The site on Lacticaseibacillus acetyl-CoA carboxylase posed a problem of mixed chemistry: aromatic and aliphatic side chains lay among charged helix residues and polar loops, so a binder had to cover nonpolar surface while satisfying nearby hydrogen-bonding groups. All structures and binding outcomes described here were computed, not measured.

Target sequence: MNKDAKIICDRIDQHFHPRRNHQYHIDVVNVSFLGKFNFFYKDMSKTERQRSIPLHSVESQDIEYLQQILRGISEHTNLSFEFHGFINGERWASNDRIIERQPSEMELSDGNPF

Starting antibody Fv: VH: QITLKESGPTLVKPTQTLTLTCSFSGFSIDSGVATVGWIRQPPGKALEWLALIYYDDKTRHTTSLKTRLTISKDTSKNQVVLTMTNMDPVDTATYYCARGNRSIYSNTYYLAIWGQGTTVTVSS VL: ELVLTQPPSVSAAPGQKVTISCSGSSSNFGRLVVSWYQQLPGTAPKLLIYDNNERRSGIPDRFSGSKSGTSATLGITGLQTGDEADYYCGTGVSPSRPGVFGGGTELTVL

This is the structural model for those sequences.
Amino acid sequence: MNKDAKIICDRIDQHFHPRRNHQYHIDVVNVSFLGKFNFFYKDMSKTERQRSIPLHSVESQDIEYLQQILRGISEHTNLSFEFHGFINGERWASNDRIIERQPSEMELSDGNPF
Amino acid sequence: QITLKESGPTLVKPTQTLTLTCSFSGFSIDSGVATVGWIRQPPGKALEWLALIYYDDKTRHTTSLKTRLTISKDTSKNQVVLTMTNMDPVDTATYYCARGNRSIYSNTYYLAIWGQGTTVTVSS
Amino acid sequence: ELVLTQPPSVSAAPGQKVTISCSGSSSNFGRLVVSWYQQLPGTAPKLLIYDNNERRSGIPDRFSGSKSGTSATLGITGLQTGDEADYYCGTGVSPSRPGVFGGGTELTVL
């Protein structure tokens, strides 16, 4: 496993204790003016204050390196990623897909009954 | 090392209820945000997805079998259970459980690690 | 309802390249991600490719995936007799949509 991914995974395991009525995800923040990718563990609830816990900061602007980190995390945990601070229309390095910065209303719709 | 193993009866009669258990090790469905699914394969035929259960007890079922399938978990035993009612000879198949992993790029799940499967014959 | 169509069989000699196609019946197929599974005779399926072109850890780079428009493709180069298997494409499961598998492709290595 990539060393940055291992740090992130170990810290996720320290904090992830799933609770009823909570939603969890990992924020991946591209801080381009600092040349960093920052990772946060997010714990969302309607009844409690949102928690945002810093996991790790990676000094890189290399999308391919980011992908190596994300692969390692994805093999460890199924927590969703949310991508912030990327340029609209920016693409993954080894995949021709656009980086999905926010879901569309259509993509977020749970209106399909299944 | 992640492993999954299916267990249950190998022969059931038509109209009976099938109960299959997926026992797994190397992950917890709650603490690993694991997703466990069931797939079947009739002899000589294609794979068919059946059902999936999430760490928060949300479930998804194939539409055609939704009324016949129930999927549940027992996190203390590291088990997921599939129940399928009103079995018919066309349900004769090998049944697999598998760990679902989330896509790097989207909120979708692929079947990363499979059990060896268990063959169930439905016959009078 | 989405249907994934694969050729029933393909064949090639050892050392050659083969491709296996997977076409989606829905106009929304272009937005979906595709995975590829290998099933050796008498065994459970094994994940090869996920997210269209991402190789599972430990899969040799002679296996590749691509997707464009209405079609996904599994490529296998340097064919070996041990690659003789059934190959399935599949779409992922989401909160709003069940997963779908293709009909499978039998690869014969002559």
């Amino acid at each position: 496993m990539n060393k940055d991914a291992k740090i992130i995974c170990d810290r996720i395991d320290q904090h992830f204790h799933p609770r009823r009525n909570h939603q969890y995800h990992i924020d991946v923040v591209n801080v381009s003016f600092l040349g960093k990718f920052n990772f946060f563990y997010k714990d969302m609830s309607k009844t409690e204050r949102q928690r945002s816990i810093p996991l790790h900061s990676v000094e890189s602007q290399d999308i391919e390196y980011l992908q190596q980190i994300l692969r390692g995390i994805s093999e460890h945990t199924n927590l969703s990623f949310e991508f912030h601070g990327f340029i609209n229309g920016e693409r993954w390095a080894s995949n021709d897909r656009i980086i999905e910065r926010q879901p569309s209303e259509m993509e977020l719709s749970d209106g399909n009954p299944f | 090392q992640i492993t999954l193993k299916e267990s249950g009866p190998t022969l059931v009669k038509p109209t009976q209820t099938l109960t299959l258990t997926c026992s797994f090790s190397g992950f917890s469905i709650d603490s690993g945000v694991a997703t466990v699914g069931w797939i079947r394969q009739p002899p000589g035929k294609a794979l068919e997805w059946l059902a999936l259960i999430y760490y928060d007890d949300k479930t998804r079922h194939t539409t055609s079998l939704k009324t016949r399938l129930t999927i549940s978990k027992d996190t203390s035993k590291n088990q997921v259970v599939l129940t399928m009612t009103n079995m018919d000879p066309v349900d004769t198949a090998t049944y697999y459980c598998a760990r679902g992993n989330r896509s790097i790029y989207s909120n979708t799940y692929y079947l990363a690690i499979w059990g060896q499967g268990t063959t169930v014959t439905v016959s009078s | 309802e989405l249907v994934l169509t694969q050729p029933p069989s393909v064949s090639a000699a050892p050392g050659q390249k083969v491709t296996i196609s997977c076409s989606g019946s829905s106009s929304n197929f272009g937005r979906l991600v595709v995975s590829w599974y290998q099933q050796l005779p008498g065994t459970a399926p094994k994940l090869l490719i996920y997210d269209n072109n991402e190789r599972r850890s430990g899969i040799p780079d002679r296996f590749s995936g691509s997707k464009s428009g209405t079609s996904a493709t599994l490529g296998i180069t340097g064919l070996q007799t041990g690659d003789e298997a059934d190959y399935y494409c599949g779409t992922g499961v989401s909160p709003s949509r069940p997963g779908v598998f293709g009909g499978g492709t039998e690869l014969t290595v002559l």

Numbering is sequential along each chain. Antibody residues are marked VH or VL, and unmarked residues belong to the target.

Trial 1 put alanine in place of VH Val33, a CDR-H1 residue that lay against Phe16, Asn78 and Leu79 and hydrogen-bonded to Asn78 through its backbone. The result was a predicted gain and became the current lead. Alanine kept the packing without the bond, and VH Tyr55 reached Phe16 and Tyr24, perhaps because the smaller side chain left room.

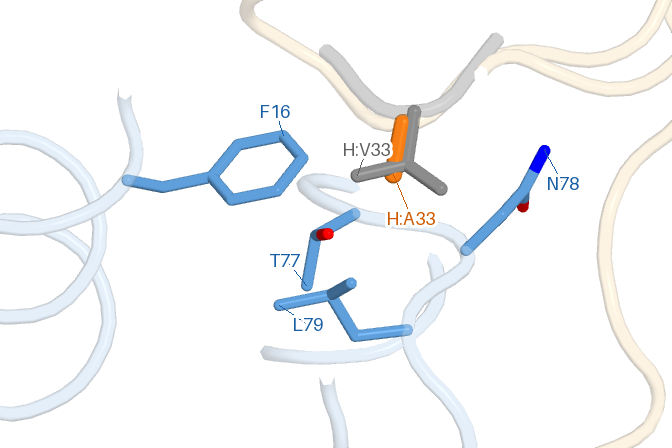
Alanine (orange) in place of VH Val33 (gray), with target residues Phe16, Thr77, Asn78 and Leu79 in blue. Throughout, dashed lines are the polar contacts of just the one model drawn; the text follows the consensus of the predictions, so the two can differ.

Trial 2 combined lysine in place of VH Ala33 with tyrosine in place of VL Glu54, the CDR-L2 salt-bridge partner of Arg71. The calculation disfavored the pair. Lysine left alanine's partners for Asp13 and His76, while tyrosine touched Arg71 and bonded to Gln67. Either the abandoned nonpolar patch or the broken Arg71 salt bridge could have been responsible.

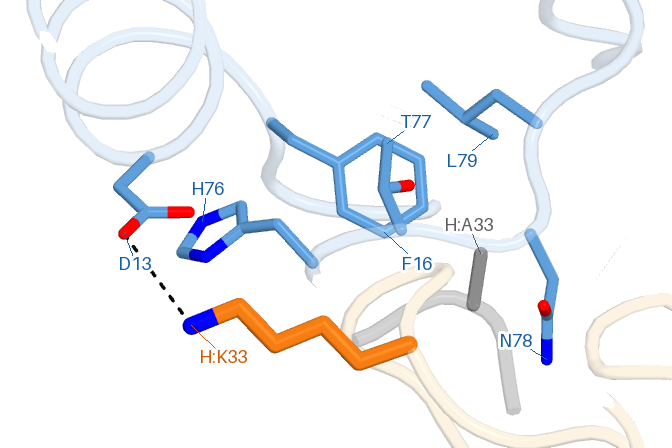
Lysine in place of VH Ala33, with Asp13, Phe16, His76 and Leu79.

Trial 3 tested histidine in place of VL Arg31 in CDR-L1, whose backbone bonded to Arg97. The prediction was essentially unchanged, and the current lead stayed. Histidine only grazed Arg97, suggesting that the bond contributed little.

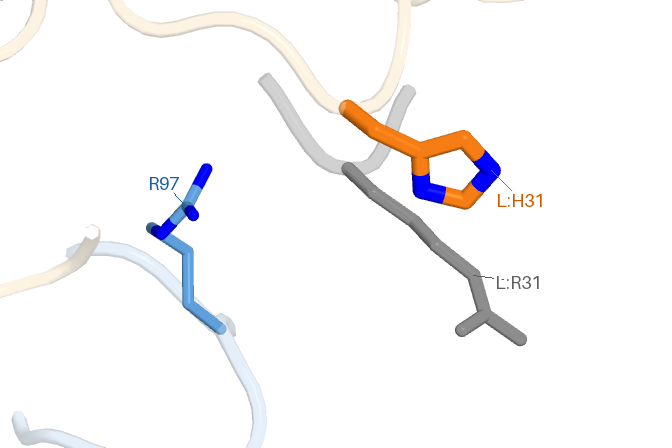
Histidine in place of VL Arg31, with Arg97.

Trial 4 introduced lysine in place of VH Arg102 in CDR-H3, which contacted Asn78 and Ser80. The mutation was neutral and was not retained. Lysine reproduced those contacts, including the backbone bond to Asn78, so either long, basic side chain appeared adequate.

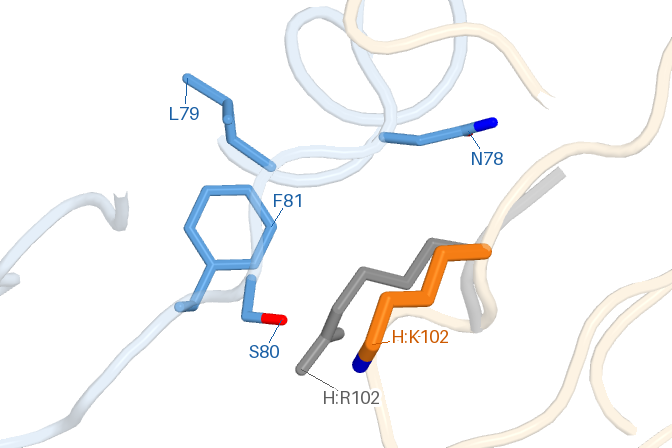
Lysine in place of VH Arg102, with Asn78, Leu79, Ser80 and Phe81.

Trial 5 put methionine in place of VH Ala33, which rested against Phe16, Asn78 and Leu79. A predicted loss followed. Methionine made a backbone bond to Asn78 but shifted its packing to Thr77, and the antibody lost contacts with Pro18 and Ser94. Like lysine, it was probably too long for this space.

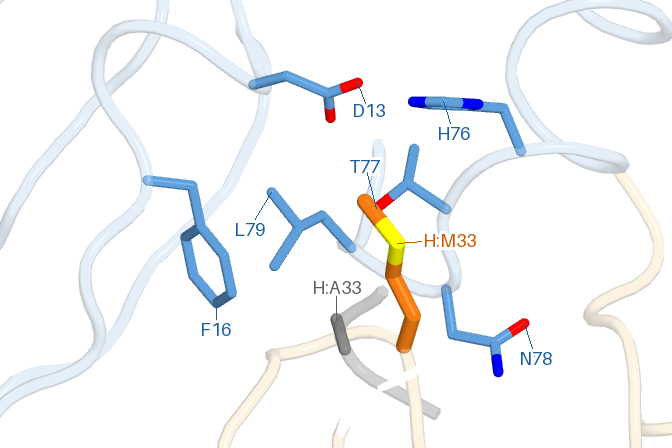
Methionine in place of VH Ala33, with Phe16, Thr77, Asn78 and Leu79.

Trial 6 examined glutamine in place of VH Thr35, a CDR-H1 residue in marginal contact with Asn78. The calculation showed no clear preference, and threonine stayed. Glutamine was equally peripheral, and new VH Arg102 contacts with Leu79 and Phe81 may have offset lost packing between VL Glu54 and Arg71.

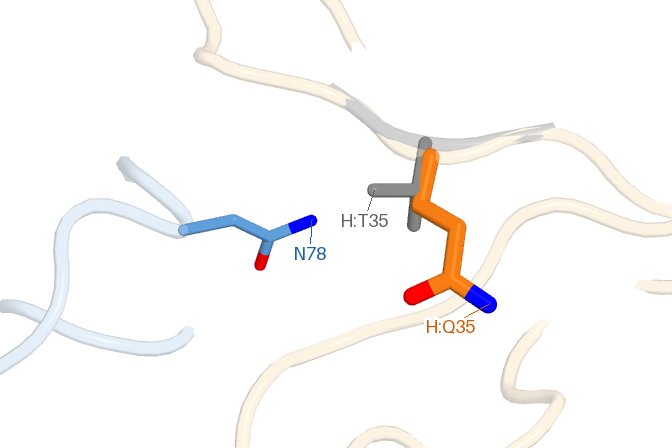
Glutamine in place of VH Thr35, with Asn78.

Trial 7 used threonine in place of VH Lys58 in CDR-H2, which brushed Gln23. The variant came out level with the current lead and was set aside. Threonine had no persistent target contact, consistent with a position at the edge of the interface.

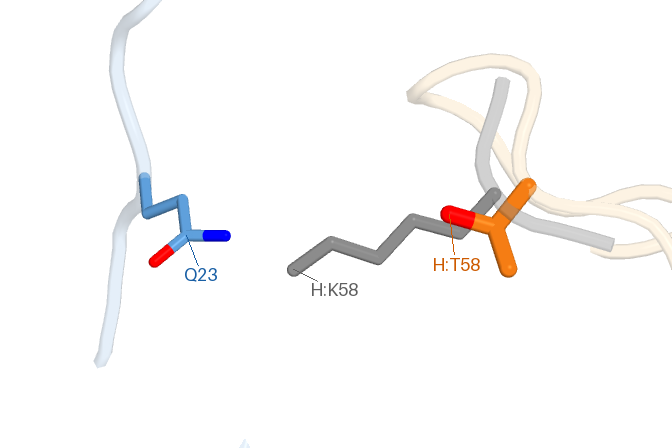
Threonine in place of VH Lys58, with Gln23.

Trial 8 paired valine in place of VH Ala34, which grazed Asn78, with leucine in place of VL Val33, which lay against Arg97. The pair was favored by the calculation and carried forward. Both positions kept their contacts, while the backbones of VH Ala33 and VH Thr35 gained bonds to Asn78. VH Tyr55 traded packing on Pro18 and Tyr24 for a bond to the Tyr24 backbone. Valine may have adjusted CDR-H1, or leucine may have covered Arg97 better; their effects were not separated.

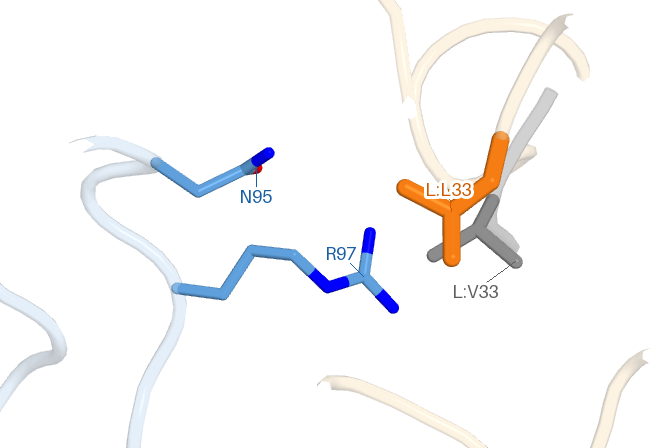
Leucine in place of VL Val33, with Asn95 and Arg97.

Trial 9 introduced aspartate in place of VH Thr35 and methionine in place of VH Gly100 in CDR-H3. Both original residues bonded to Asn78 through their backbones, and threonine also did so through its side chain. A predicted gain made this variant the current lead. Both backbone bonds persisted, but the side-chain bond disappeared, as did some CDR-H3 contacts with Ser74, His76 and Asn78. The contacts did not explain the improvement.

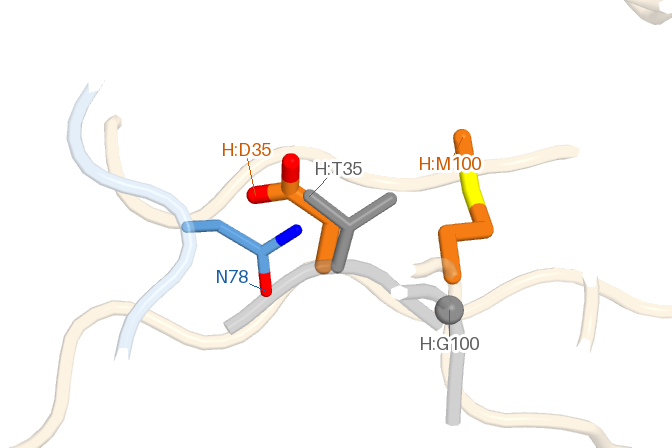
Aspartate in place of VH Thr35 and methionine in place of VH Gly100, with Asn78.

Trial 10 altered CDR-H3 with leucine in place of VH Arg99 and tryptophan in place of VH Ile104. Arginine had bonded to Asn78 and the Glu75 backbone, and isoleucine had touched Gln67, Leu70, Arg71 and Phe81. The predicted loss was large. Leucine made no lasting contact, and although tryptophan also reached Trp92, VH Tyr105 lost its bonds to Gln67 and Arg71. The VH Asp35 backbone bond to Asn78 broke too. Removing a hydrogen-bond donor and crowding the helix may both have contributed.

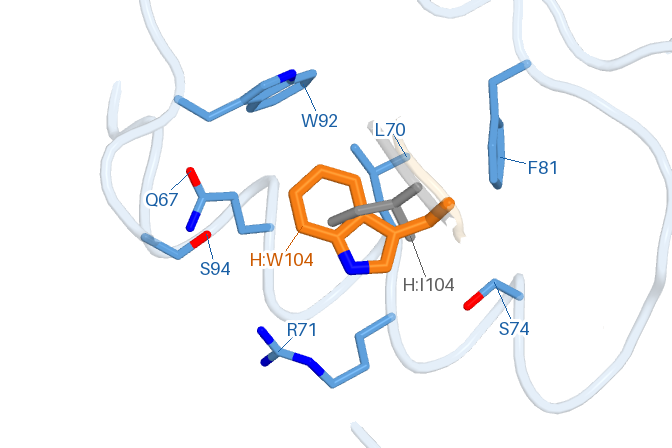
Tryptophan in place of VH Ile104, with Gln67, Leu70, Arg71, Phe81 and Trp92.

Trial 11 combined tyrosine in place of VH Val34, at the fringe of Asn78, with phenylalanine in place of VL Leu33, against Arg97. This combination was disfavored by the calculation. Tyrosine merely brushed His76 and phenylalanine stayed on Arg97, but VH Asp35 lost its Asn78 bond and CDR-H3 lost packing against Gln67 and Asn95. One or both rings may have displaced the neighboring loops.

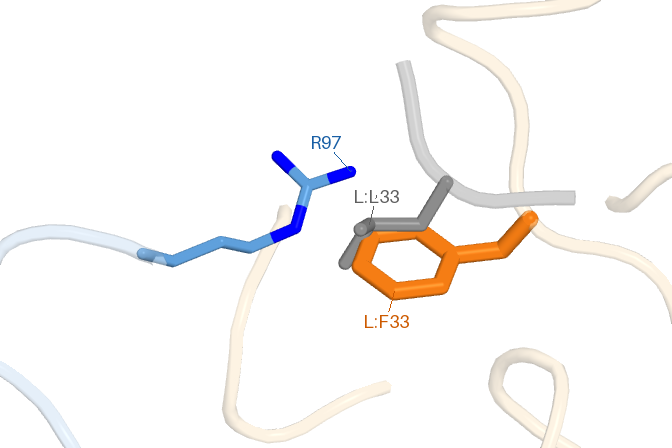
Phenylalanine in place of VL Leu33, with Arg97.

Trial 12 tested tyrosine in place of VH Arg99, the donor to Asn78 and the Glu75 backbone. It gave a predicted loss. Tyrosine only skimmed His76 and Asn78, and the VH Asp35 bond to Asn78 vanished, although other bonds formed nearby. A rigid phenol apparently could not reproduce the reach and multiple donors of arginine.

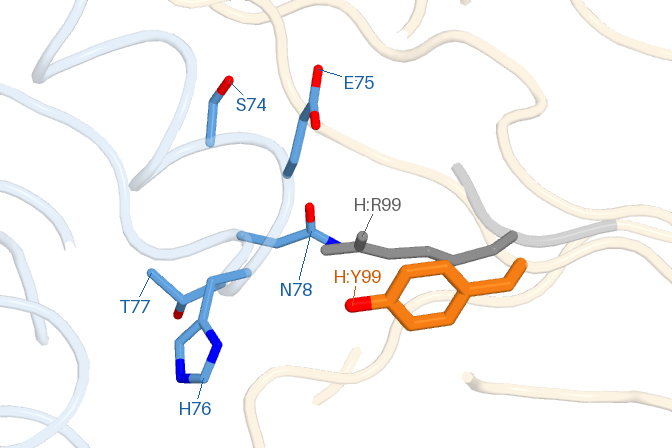
Tyrosine in place of VH Arg99, with Glu75, His76 and Asn78.

Trial 13 put leucine in place of VH Ile104, which sat against Gln67, Leu70, Arg71 and Phe81. The calculation disfavored the mutation. Leucine kept all but Gln67, while VH Tyr105 lost a bond to Ser94 and VL Leu33 lost its packing against Arg97. Because the side chains are isomers, shape probably mattered beyond hydrophobicity.

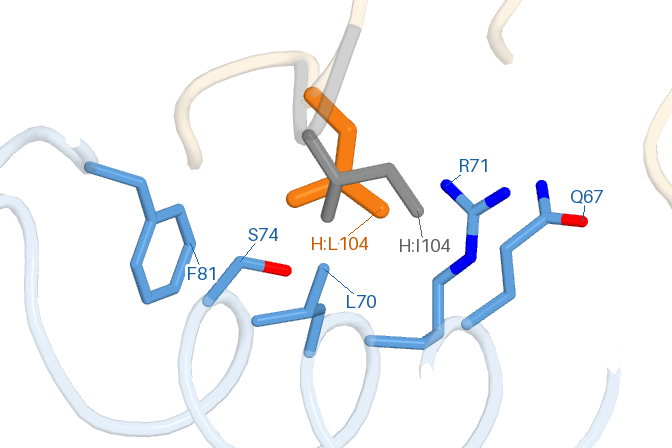
Leucine in place of VH Ile104, with Gln67, Leu70, Arg71 and Phe81.

Trial 14 examined glutamate in place of VH Gly32 in CDR-H1, which lightly touched Phe16. There was no appreciable predicted change, and glycine was kept. Glutamate lay near the similarly charged Asp13, a repulsion possibly balanced by new CDR-H3 bonds to the Ser74 and His76 backbones.

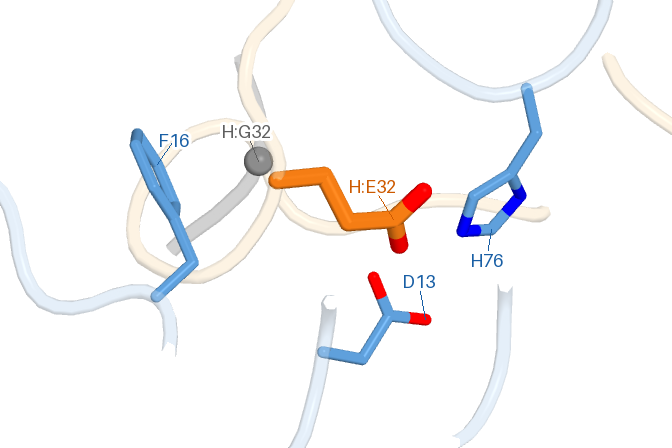
Glutamate in place of VH Gly32, with Asp13, Phe16 and His76.

Trial 15 paired glutamate in place of VH Arg102, which bonded to the Asn78 backbone and touched Ser80, with tyrosine in place of VL Leu33, beside Arg97. The calculation strongly disfavored them. Glutamate bonded to Ser80 and, through its backbone, to Asn78, and tyrosine bonded to Arg97. However, VH Asp35 lost its Asn78 bond and VH Ile104 left Gln67. The charge reversal, the larger ring or both may have outweighed the new bonds.

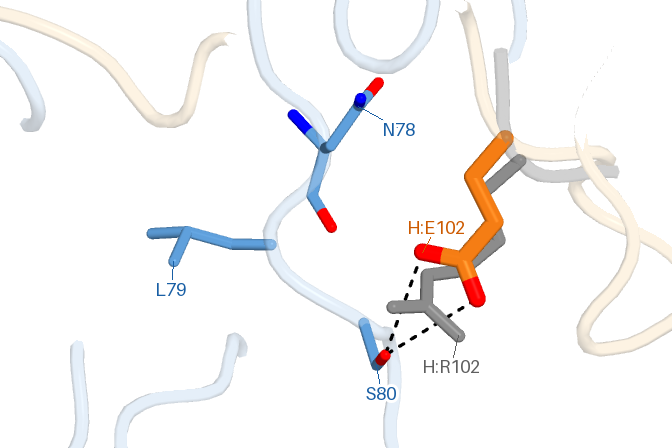
Glutamate in place of VH Arg102, with Asn78, Leu79 and Ser80.

Trial 16 used threonine in place of VH Asn101, a CDR-H3 residue in loose contact with Ser74, Glu75 and Asn78. The mutation brought a predicted gain and was retained. Threonine settled against Ser74, and the VH Arg102 backbone gained a bond to that serine. The compact, branched side chain may have seated the loop more closely on the helix.

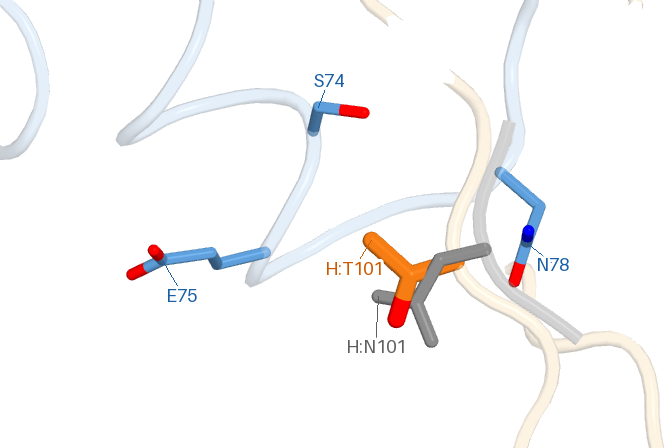
Threonine in place of VH Asn101, with Ser74, Glu75 and Asn78.

The best design carried VH Ala33, VH Val34, VH Asp35, VH Met100, VH Thr101 and VL Leu33. It represented a large predicted gain over the start, with a confidently modelled interface.

Final sequence: VH: QITLKESGPTLVKPTQTLTLTCSFSGFSIDSGAVDVGWIRQPPGKALEWLALIYYDDKTRHTTSLKTRLTISKDTSKNQVVLTMTNMDPVDTATYYCARMTRSIYSNTYYLAIWGQGTTVTVSS VL: ELVLTQPPSVSAAPGQKVTISCSGSSSNFGRLLVSWYQQLPGTAPKLLIYDNNERRSGIPDRFSGSKSGTSATLGITGLQTGDEADYYCGTGVSPSRPGVFGGGTELTVL

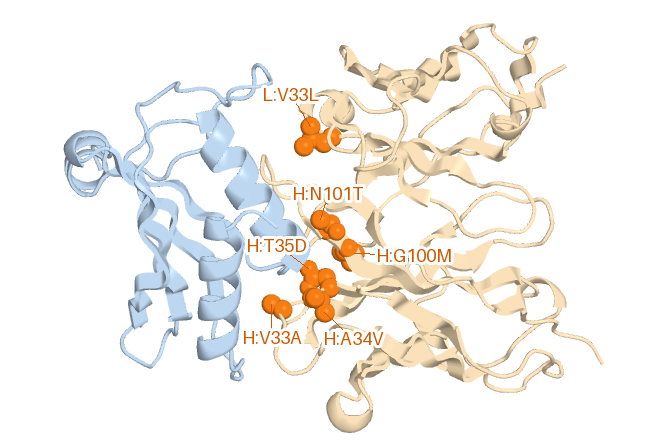
The final complex, with the target pale blue, the antibody pale orange and the side chains that differ from the start as orange spheres.

Overall, the predictions favored a binder that surrounded Asn78 with hydrogen bonds, drawing on the backbones of VH Ala33, VH Asp35 and VH Met100 and the side chains of VH Arg99 and VH Arg102. They preferred a small residue at VH 33 against Phe16 and Leu79, threonine at VH 101 against Ser74, and isoleucine at VH 104 against the helix. A basic residue suited VH 102, where lysine served as well as arginine. VH Tyr55 and VH Tyr105 supplied aromatic packing, VL Glu54 paired with Arg71, and VL Leu33 covered Arg97. The retained mutations at VH 34, VH 35, VH 100 and VL 33 were supported only in pairs.

The calculations argued against long side chains at VH 33, replacing VH Arg99 and reshaping VH Ile104. With less certainty, because the mutations were paired, they also disfavored aromatic rings at VH 34 or VL 33, an acid at VH 102 and removal of the VL Glu54 salt bridge. Variants that gave up the VH Asp35 backbone bond to Asn78 were consistently predicted losses, even when they gained contacts elsewhere.